User: A tyrosine in a helix sits amid this site on tRNA 2-thiouridine synthesizing protein B from Tolumonas. What does a nanobody need to bind there?

Target: MLHVISSSPFAQTTLQNCLEFMQSDDQLVLVQDAVIATAVDKWSSILGNREVYVLHEDLQARALKAKVGKIITMEGYVDLVVTYGSPLCW

Starting nanobody: EVQLVESGGGLVQAGGSLRLSCAASGSISRYNAVGWYRQAPGKQRVVVASIFRDGKISYSNSVKGRFTISRDNAKNTVYLQMNSLKPEDTAVYYCWLLGPSGAFYWGQGTQVTVSS

Predicted complex (target, then binder):
Amino acid sequence: MLHVISSSPFAQTTLQNCLEFMQSDDQLVLVQDAVIATAVDKWSSILGNREVYVLHEDLQARALKAKVGKIITMEGYVDLVVTYGSPLCW
Amino acid sequence: EVQLVESGGGLVQAGGSLRLSCAASGSISRYNAVGWYRQAPGKQRVVVASIFRDGKISYSNSVKGRFTISRDNAKNTVYLQMNSLKPEDTAVYYCWLLGPSGAFYWGQGTQVTVSS
């Protein structure tokens, strides 16, 4: 299952709720304001070594650098969705 | 909840052309990307062509130079012009929209069959 988070974890609880809901073979993608979770110590520690995708375009638009996660392009995200099926969007 | 309806598929001989259309029930201009993917029987889905909000257009290597994606925002329609068709292009073709929050929408698909 592909999960997509778009809200900042400082504004909404959706990322925390998603992490508690996810199963071990699920995949996580951070877009829009949620990308901050890869760039700050609190949330990068929570994400740890979990395989998390983060959208390059949204990092760049916010002048953020990811500390964790695998950076993907918008094209890469489209490829994930087409390959793995419709995401559950939080 | 946008609805997408593909049309224009059919049976065509190799070397021929088809033009697919995808009618959306709402505005397509607000989406981060629009495009087409295809799935042949027993095979994985493959992205064929994409238009991103910034105007970038991307094609799979197998269709570059033969297929052209376009859109008409006033008609809420996405097109795929398919030229120089090959039997390997036989598949169901689906149009899709990518929303700002990552939501993905697709239609029912249209069958394209290319005979040798």
């Amino acid at each position: 299952m592909l999960h997509v988070i778009s809200s900042s974890p400082f504004a909404q609880t959706t990322l925390q709720n998603c992490l508690e809901f996810m199963q071990s073979d699920d995949q996580l993608v951070l877009v829009q304001d949620a990308v901050i979770a890869t760039a700050v110590d609190k949330w990068s520690s929570i994400l740890g070594n979990r395989e998390v995708y983060v959208l390059h375009e949204d990092l760049q638009a916010r002048a953020l650098k990811a500390k964790v996660g695998k950076i993907i392009t918008m094209e890469g995200y489209v490829d994930l969705v087409v390959t793995y099926g419709s995401p559950l969007c939080w | 909840e946008v609805q997408l309806v593909e049309s224009g598929g059919g049976l065509v001989q190799a070397g021929g052309s088809l033009r697919l259309s995808c009618a959306a029930s709402g505005s397509i201009s607000r989406y981060n990307a629009v495009g087409w993917y295809r799935q042949a029987p027993g095979k994985q889905r493959v992205v064929v062509a994409s238009i991103f909000r910034d105007g970038k257009i991307s094609y799979s290597n197998s269709v570059k130079g033969r297929f052209t994606i376009s859109r008409d925002n006033a008609k809420n329609t996405v097109y795929l012009q398919m030229n120089s068709l090959k039997p390997e292009d036989t598949a169901v073709y689906y149009c899709w929209l990518l929303g700002p929050s990552g939501a993905f929408y697709w239609g029912q698909g249209t069958q394209v069959t290319v005979s040798s």

Model: That is Tyr77, which joins Met74, Val78, Val81 and Val82 in a greasy helical surface on the target. The binder covers it with its CDR loops and some framework residues, all numbered sequentially here. Every structure and outcome is a computed prediction, and real binding may differ.

User: Would mutating the binder's Phe52 to Tyr, Leu98 to Val and Gly102 to Trp disrupt binding?

Model: No, predicted binding improves greatly, making this the best design so far. In CDR3, Trp102 keeps glycine's backbone hydrogen bond to target Tyr77, lies against Val4, Val31, Gln32, Leu55, Met74 and Tyr77, and hydrogen-bonds to Gln32. Val98 loses target Met74, while Tyr52 in CDR2 keeps phenylalanine's contacts. Filling that pocket probably helps, although the mutations arrive together.

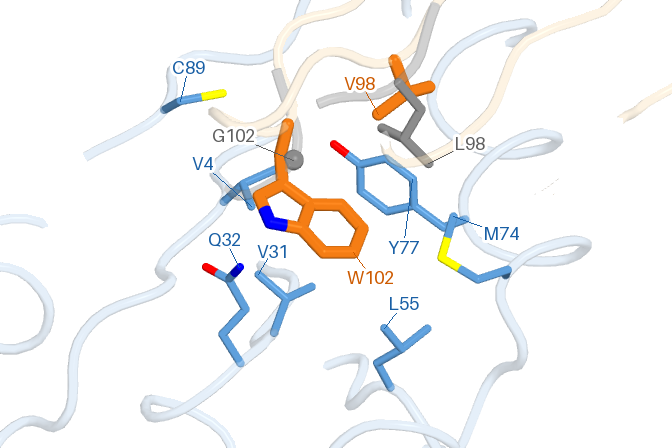
Gly102 to Trp and Leu98 to Val near target Gln32 and Tyr77, with old side chains gray, new ones orange and target residues blue. Dashes in these pictures mark polar contacts in a single prediction; some don't hold up in repeat predictions, and the text doesn't count them.

User: Building on that design, I'm tempted to skip Trp102 to Met with Phe104 to Ile. Would I miss a better binder?

Model: No, predicted binding declines. Methionine loses target Val4, Gln32 and Leu55. Further along CDR3, isoleucine keeps target Val81 but loses Val82 and the backbone hydrogen bond to Ser86.

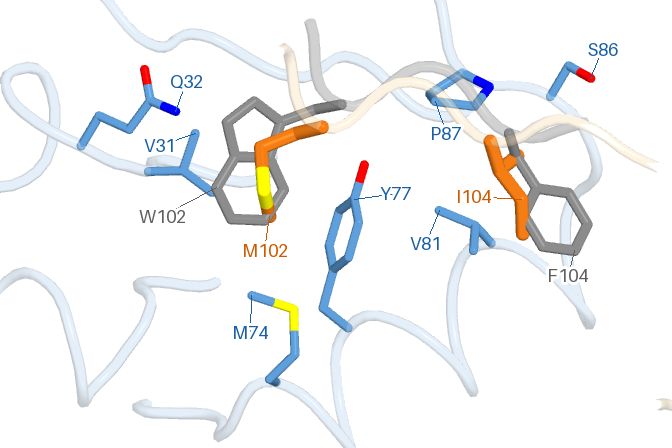
Trp102 to Met and Phe104 to Ile near target Tyr77 and Val81.

User: With Ser101 to Asp and Trp102 to Ile, would binding suffer?

Model: Yes, severely, the prediction says. Isoleucine loses target Val4, Leu55, Met74 and the hydrogen bond to Gln32, perhaps for lack of reach. Binder position 101 only grazes the target either way.

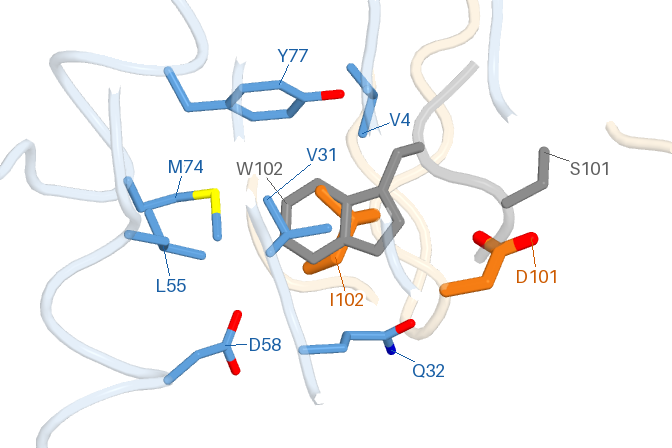
Trp102 to Ile and Ser101 to Asp near target Val31 and Gln32.

User: Would Asn32 to Phe, Ala33 to Val and Trp102 to Gln disrupt binding?

Model: Yes, predicted binding is far worse. The two original CDR1 residues just brush target Met74. The mutant cannot be placed reliably, so contacts cannot show which mutation is responsible.

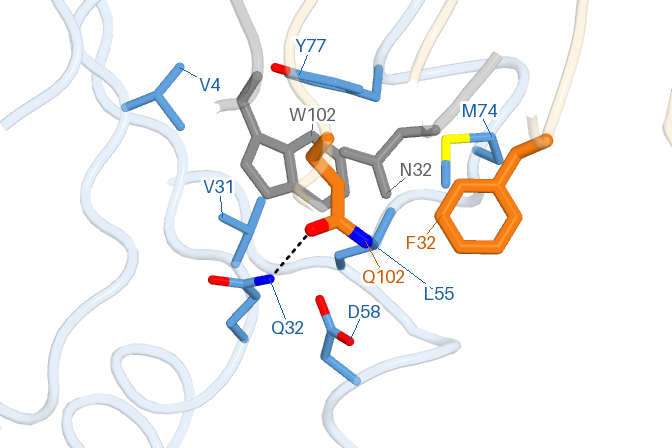
Trp102 to Gln and Asn32 to Phe near target Gln32 and Met74.

User: Would dropping Tyr52 to Asp with Phe104 to Tyr mean missing a better binder?

Model: No, expected binding falls sharply. Asp52 gives up target Met74 and Glu75 and sits near Glu57, where like charges may repel. Tyr104 gains target Val78 but loses Val82 and the backbone bond to Ser86.

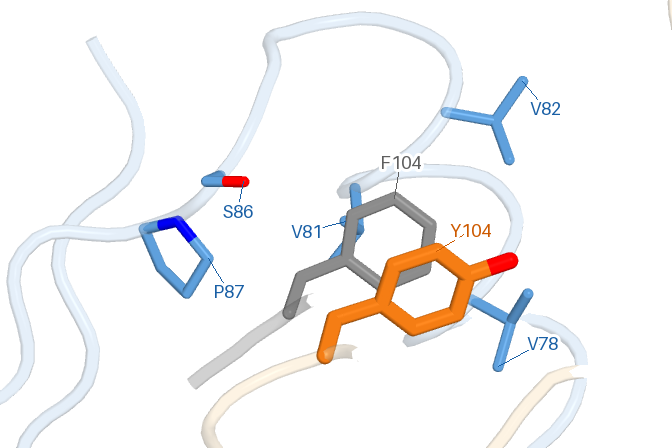
Phe104 to Tyr near target Val78, Val81 and Val82.

User: If I change Val98 to Ala, Ser101 to Pro and Trp102 to Tyr, would binding suffer?

Model: Yes, a large loss is predicted. Two side chains that touch target Tyr77 change, and proline may constrain CDR3, but there is no dependable structure to settle the cause.

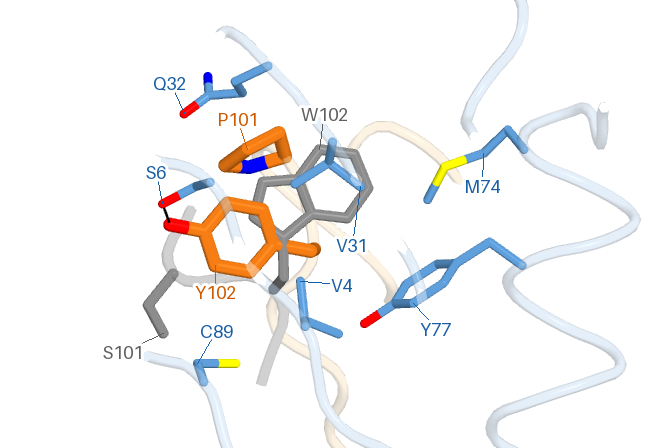
Trp102 to Tyr and Ser101 to Pro near target Tyr77 and Cys89.

User: Would Tyr52 to Leu alone disrupt binding?

Model: Yes, modelled binding weakens. Leucine keeps target Met74 but trades Glu75 for Glu57, and binder Val47 loses target Val82. A flat ring seems to span Met74 and Glu75 better.

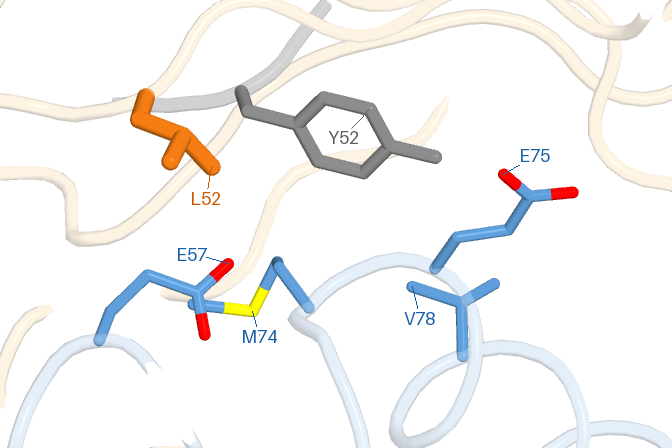
Tyr52 to Leu near target Glu57, Met74 and Glu75.

User: I'm tempted to drop Trp102 to Gln on its own. Would I miss a better binder?

Model: No, it is predicted to bind about the same, so tryptophan stays. Glutamine loses target Val4 and Met74, still reaches Leu55, and hydrogen-bonds to Asp58 instead of Gln32. Elsewhere, binder Ser58 and Pro100 regain hydrogen bonds to the target. Polar contacts may thus offset lost bulk. This also implicates the CDR1 mutations in the earlier glutamine trial.

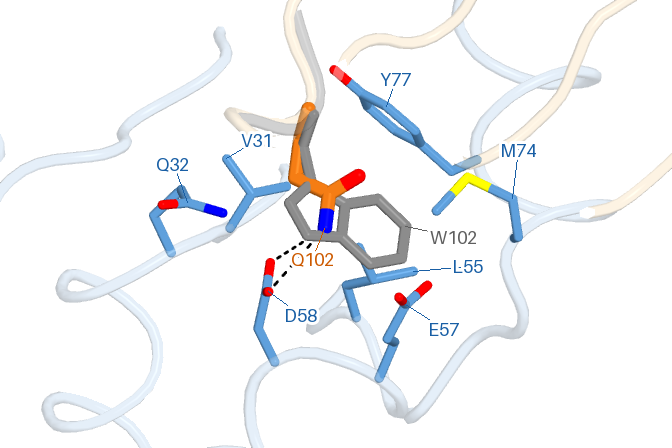
Trp102 to Gln near target Leu55 and Asp58, with the old binder overlaid on the new pose.

User: With Trp102 to Ala, would binding suffer?

Model: Yes, computed binding drops steeply. Alanine retains only target Tyr77, backbone bond included. This single mutation shows how much the side chain contributes in the model.

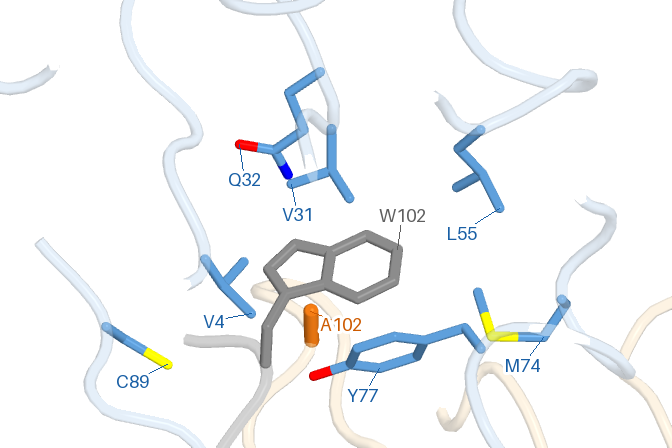
Trp102 to Ala near target Val31, Leu55 and Tyr77.

User: Would Pro100 to Arg disrupt binding?

Model: No, it enhances predicted binding and is carried forward. Neither residue at this CDR3 position touches the target consistently, so contacts do not explain the gain.

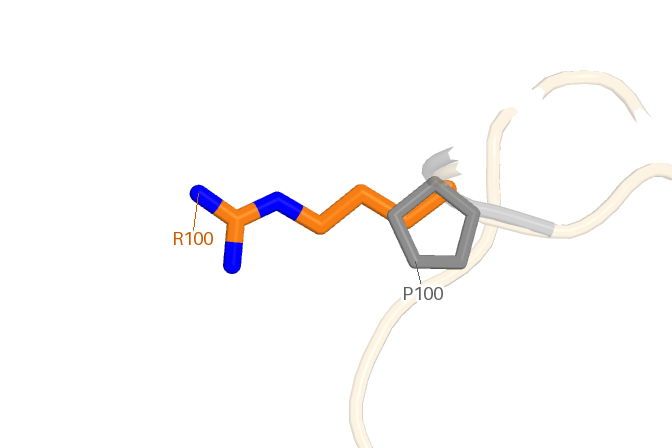
Pro100 to Arg, with no target residue near enough to draw.

User: Would leaving out Asn32 to Arg with Gly99 to Ala cost me a better binder?

Model: Yes, keep them; predicted binding improves, and both join the best design so far. Arg32 only skims target Gln32 and Met74, and Ala99 makes no lasting contact, though binder Val98 now meets target Met74. Alanine might steady the loop, but neither mutation is tested alone.

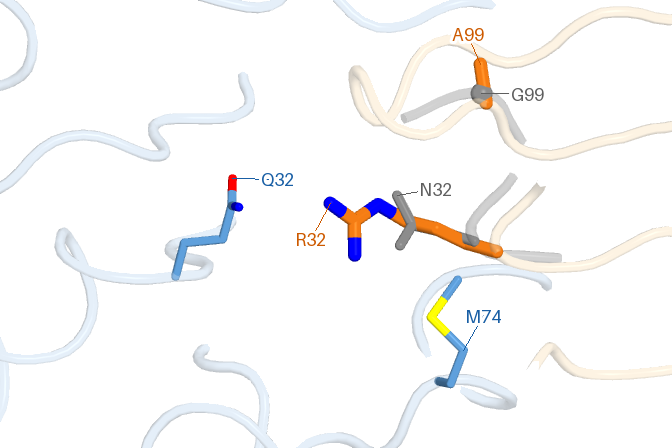
Asn32 to Arg and Gly99 to Ala with target Gln32 and Met74.

User: If I make Trp102 to Asn and Ala103 to Thr, would binding suffer?

Model: Yes, heavily, in the prediction. Asparagine keeps only target Val31 and Tyr77, and Thr103 has no stable contact. Binder Val98 also loses target Met74 and Tyr77. A new salt bridge from binder Arg32 to target Asp58 apparently cannot compensate.

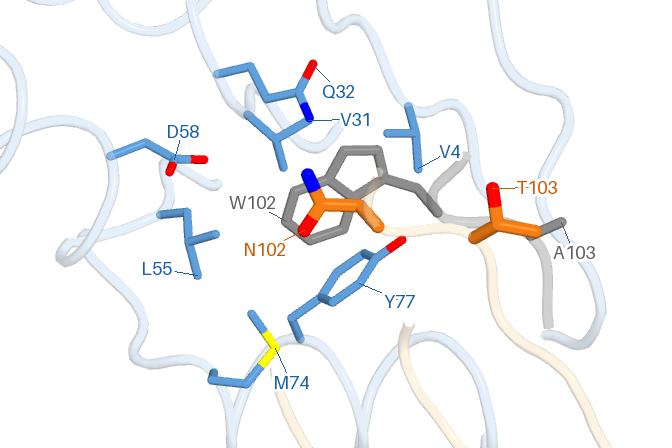
Trp102 to Asn and Ala103 to Thr near target Val31 and Tyr77.

User: Would Tyr52 to Glu with Phe104 to Gly disrupt binding?

Model: Yes, it is expected to weaken. Glu52 loses target Glu75. Gly104 keeps the backbone bond to target Ser86 but lacks the ring that covers Val81, Val82, Gly85 and Ser86. Either loss could matter.

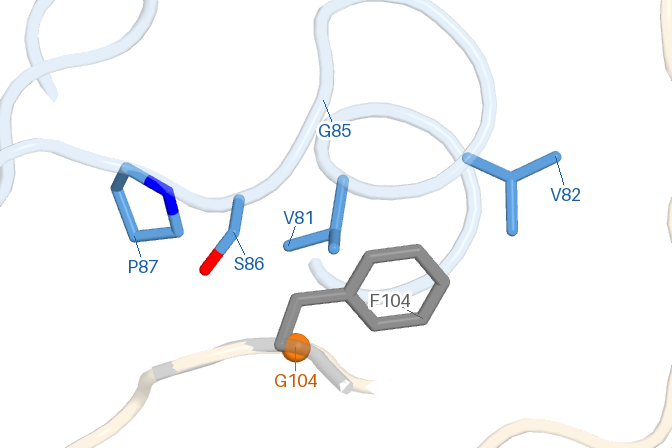
Phe104 to Gly near target Val81, Val82 and Ser86.

User: I'm inclined to drop Tyr52 to Thr. Would I miss an improvement?

Model: No, predicted binding declines. The shorter threonine keeps target Met74 but loses Glu75, and binder Phe104 loses its backbone bond to target Ser86. Again the ring appears useful.

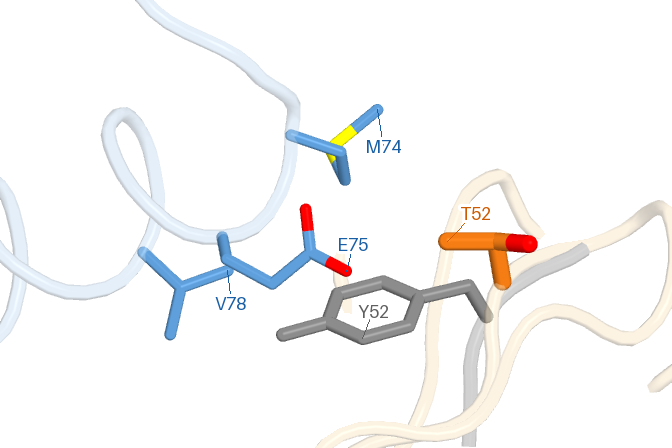
Tyr52 to Thr near target Met74 and Glu75.

User: With Ala33 to Ile, Tyr52 to Phe and Phe104 to Tyr, would binding suffer?

Model: Yes, modelled binding is far poorer, with no trustworthy placement of the binder. Ala33 lies close to target Met74 and Val78, so isoleucine might crowd them, but that is conjecture.

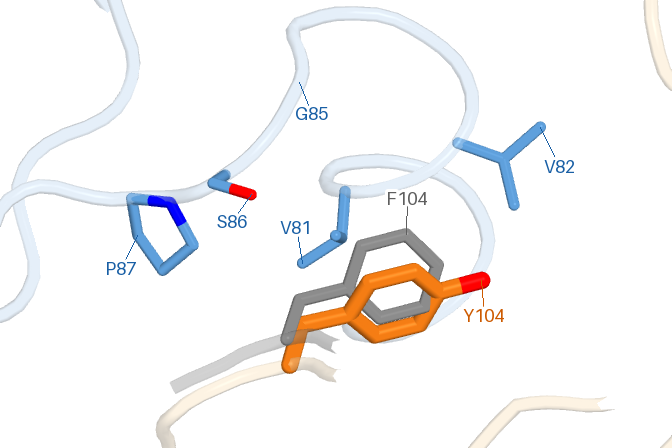
Phe104 to Tyr near target Val81, Gly85 and Ser86.

User: Would Arg32 to His, Ser101 to Phe and Phe104 to Tyr disrupt binding?

Model: Yes, predicted binding is much weaker. Binder positions 32 and 101 remain marginal, Tyr104 loses target Gly85, and Val98 loses target Met74. These small shifts hardly explain so large a drop.

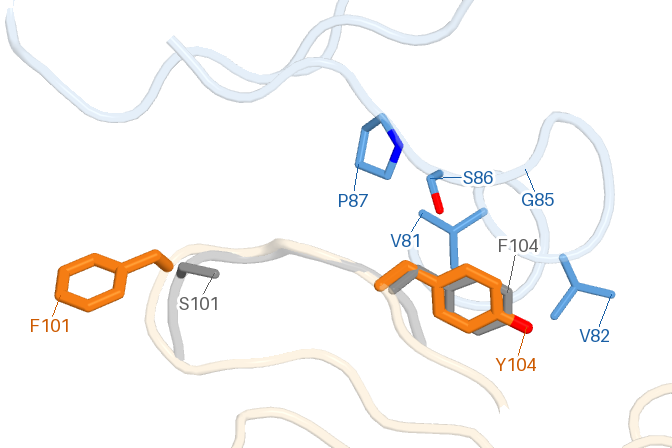
Phe104 to Tyr and Ser101 to Phe with target Val81 and Ser86.

User: If I skip Val98 to Lys with Ala103 to Gly, do I miss a better binder?

Model: No, computed binding is far worse, and the complex is too uncertain to read. Lysine may bury a charge where valine meets target Met74 and Tyr77, and glycine may loosen CDR3.

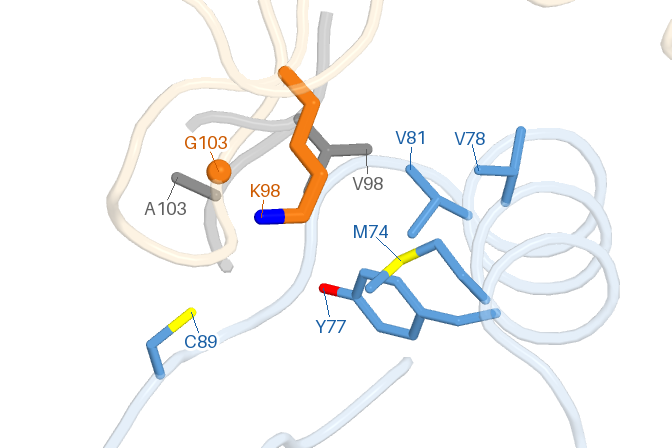
Val98 to Lys and Ala103 to Gly near target Met74 and Tyr77.

User: With Ser101 to Met and Trp102 to Phe, would binding suffer?

Model: Yes, a large decline is predicted. Phe102 loses target Val4, Met74 and the hydrogen bond to Gln32, while Met101 makes only glancing contact. Binder Phe104 loses target Val82 and its bond to Ser86. New salt bridges from binder Arg32 and Arg53 to target Glu57 do not rescue it.

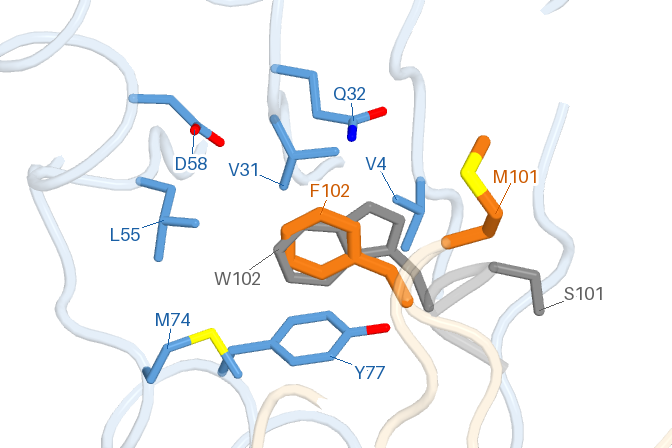
Trp102 to Phe and Ser101 to Met near target Gln32 and Leu55.

User: Which design is best overall?

Model: The one combining Asn32 to Arg, Phe52 to Tyr, Leu98 to Val, Gly99 to Ala, Pro100 to Arg and Gly102 to Trp. It is predicted to bind far better than the start, with a confidently modelled interface.

Final design: EVQLVESGGGLVQAGGSLRLSCAASGSISRYRAVGWYRQAPGKQRVVVASIYRDGKISYSNSVKGRFTISRDNAKNTVYLQMNSLKPEDTAVYYCWLVARSWAFYWGQGTQVTVSS

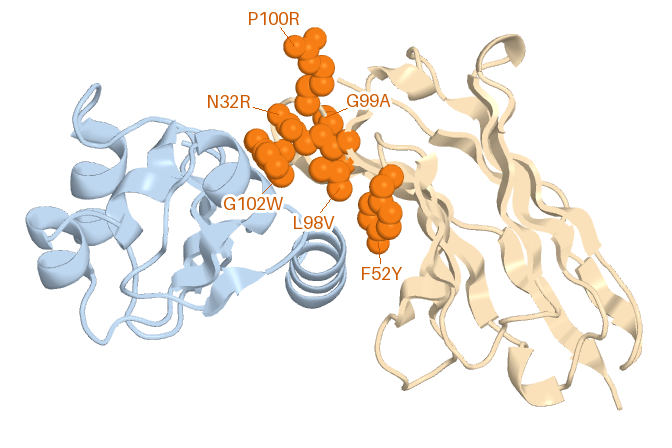
The final complex, with the target pale blue, the binder pale orange and side chains that differ from the start as orange spheres.

User: What does this target want from a binder?

Model: The predictions favor a side chain at binder position 102 that reaches across target Val31, Leu55 and Tyr77 and makes its own hydrogen bond, as tryptophan and glutamine do. They favor tyrosine at 52, over target Met74 and Glu75. Phenylalanine at 104, against target Val81 and Val82, and nonpolar valine at 98 also look preferred, though neither position is mutated alone. Binder Tyr37, Arg45, Val47 and Trp96 complete the cover of target Val78 and Val82. Arg100, and Arg32 paired with Ala99, help despite little direct contact.

The predictions argue against short or purely nonpolar replacements at 102 and against losing the ring at 52. Less certainly, they disfavor bulk at 33, charge at 98 and tyrosine at 104. Added salt bridges do not appear to make up for a poorly filled pocket.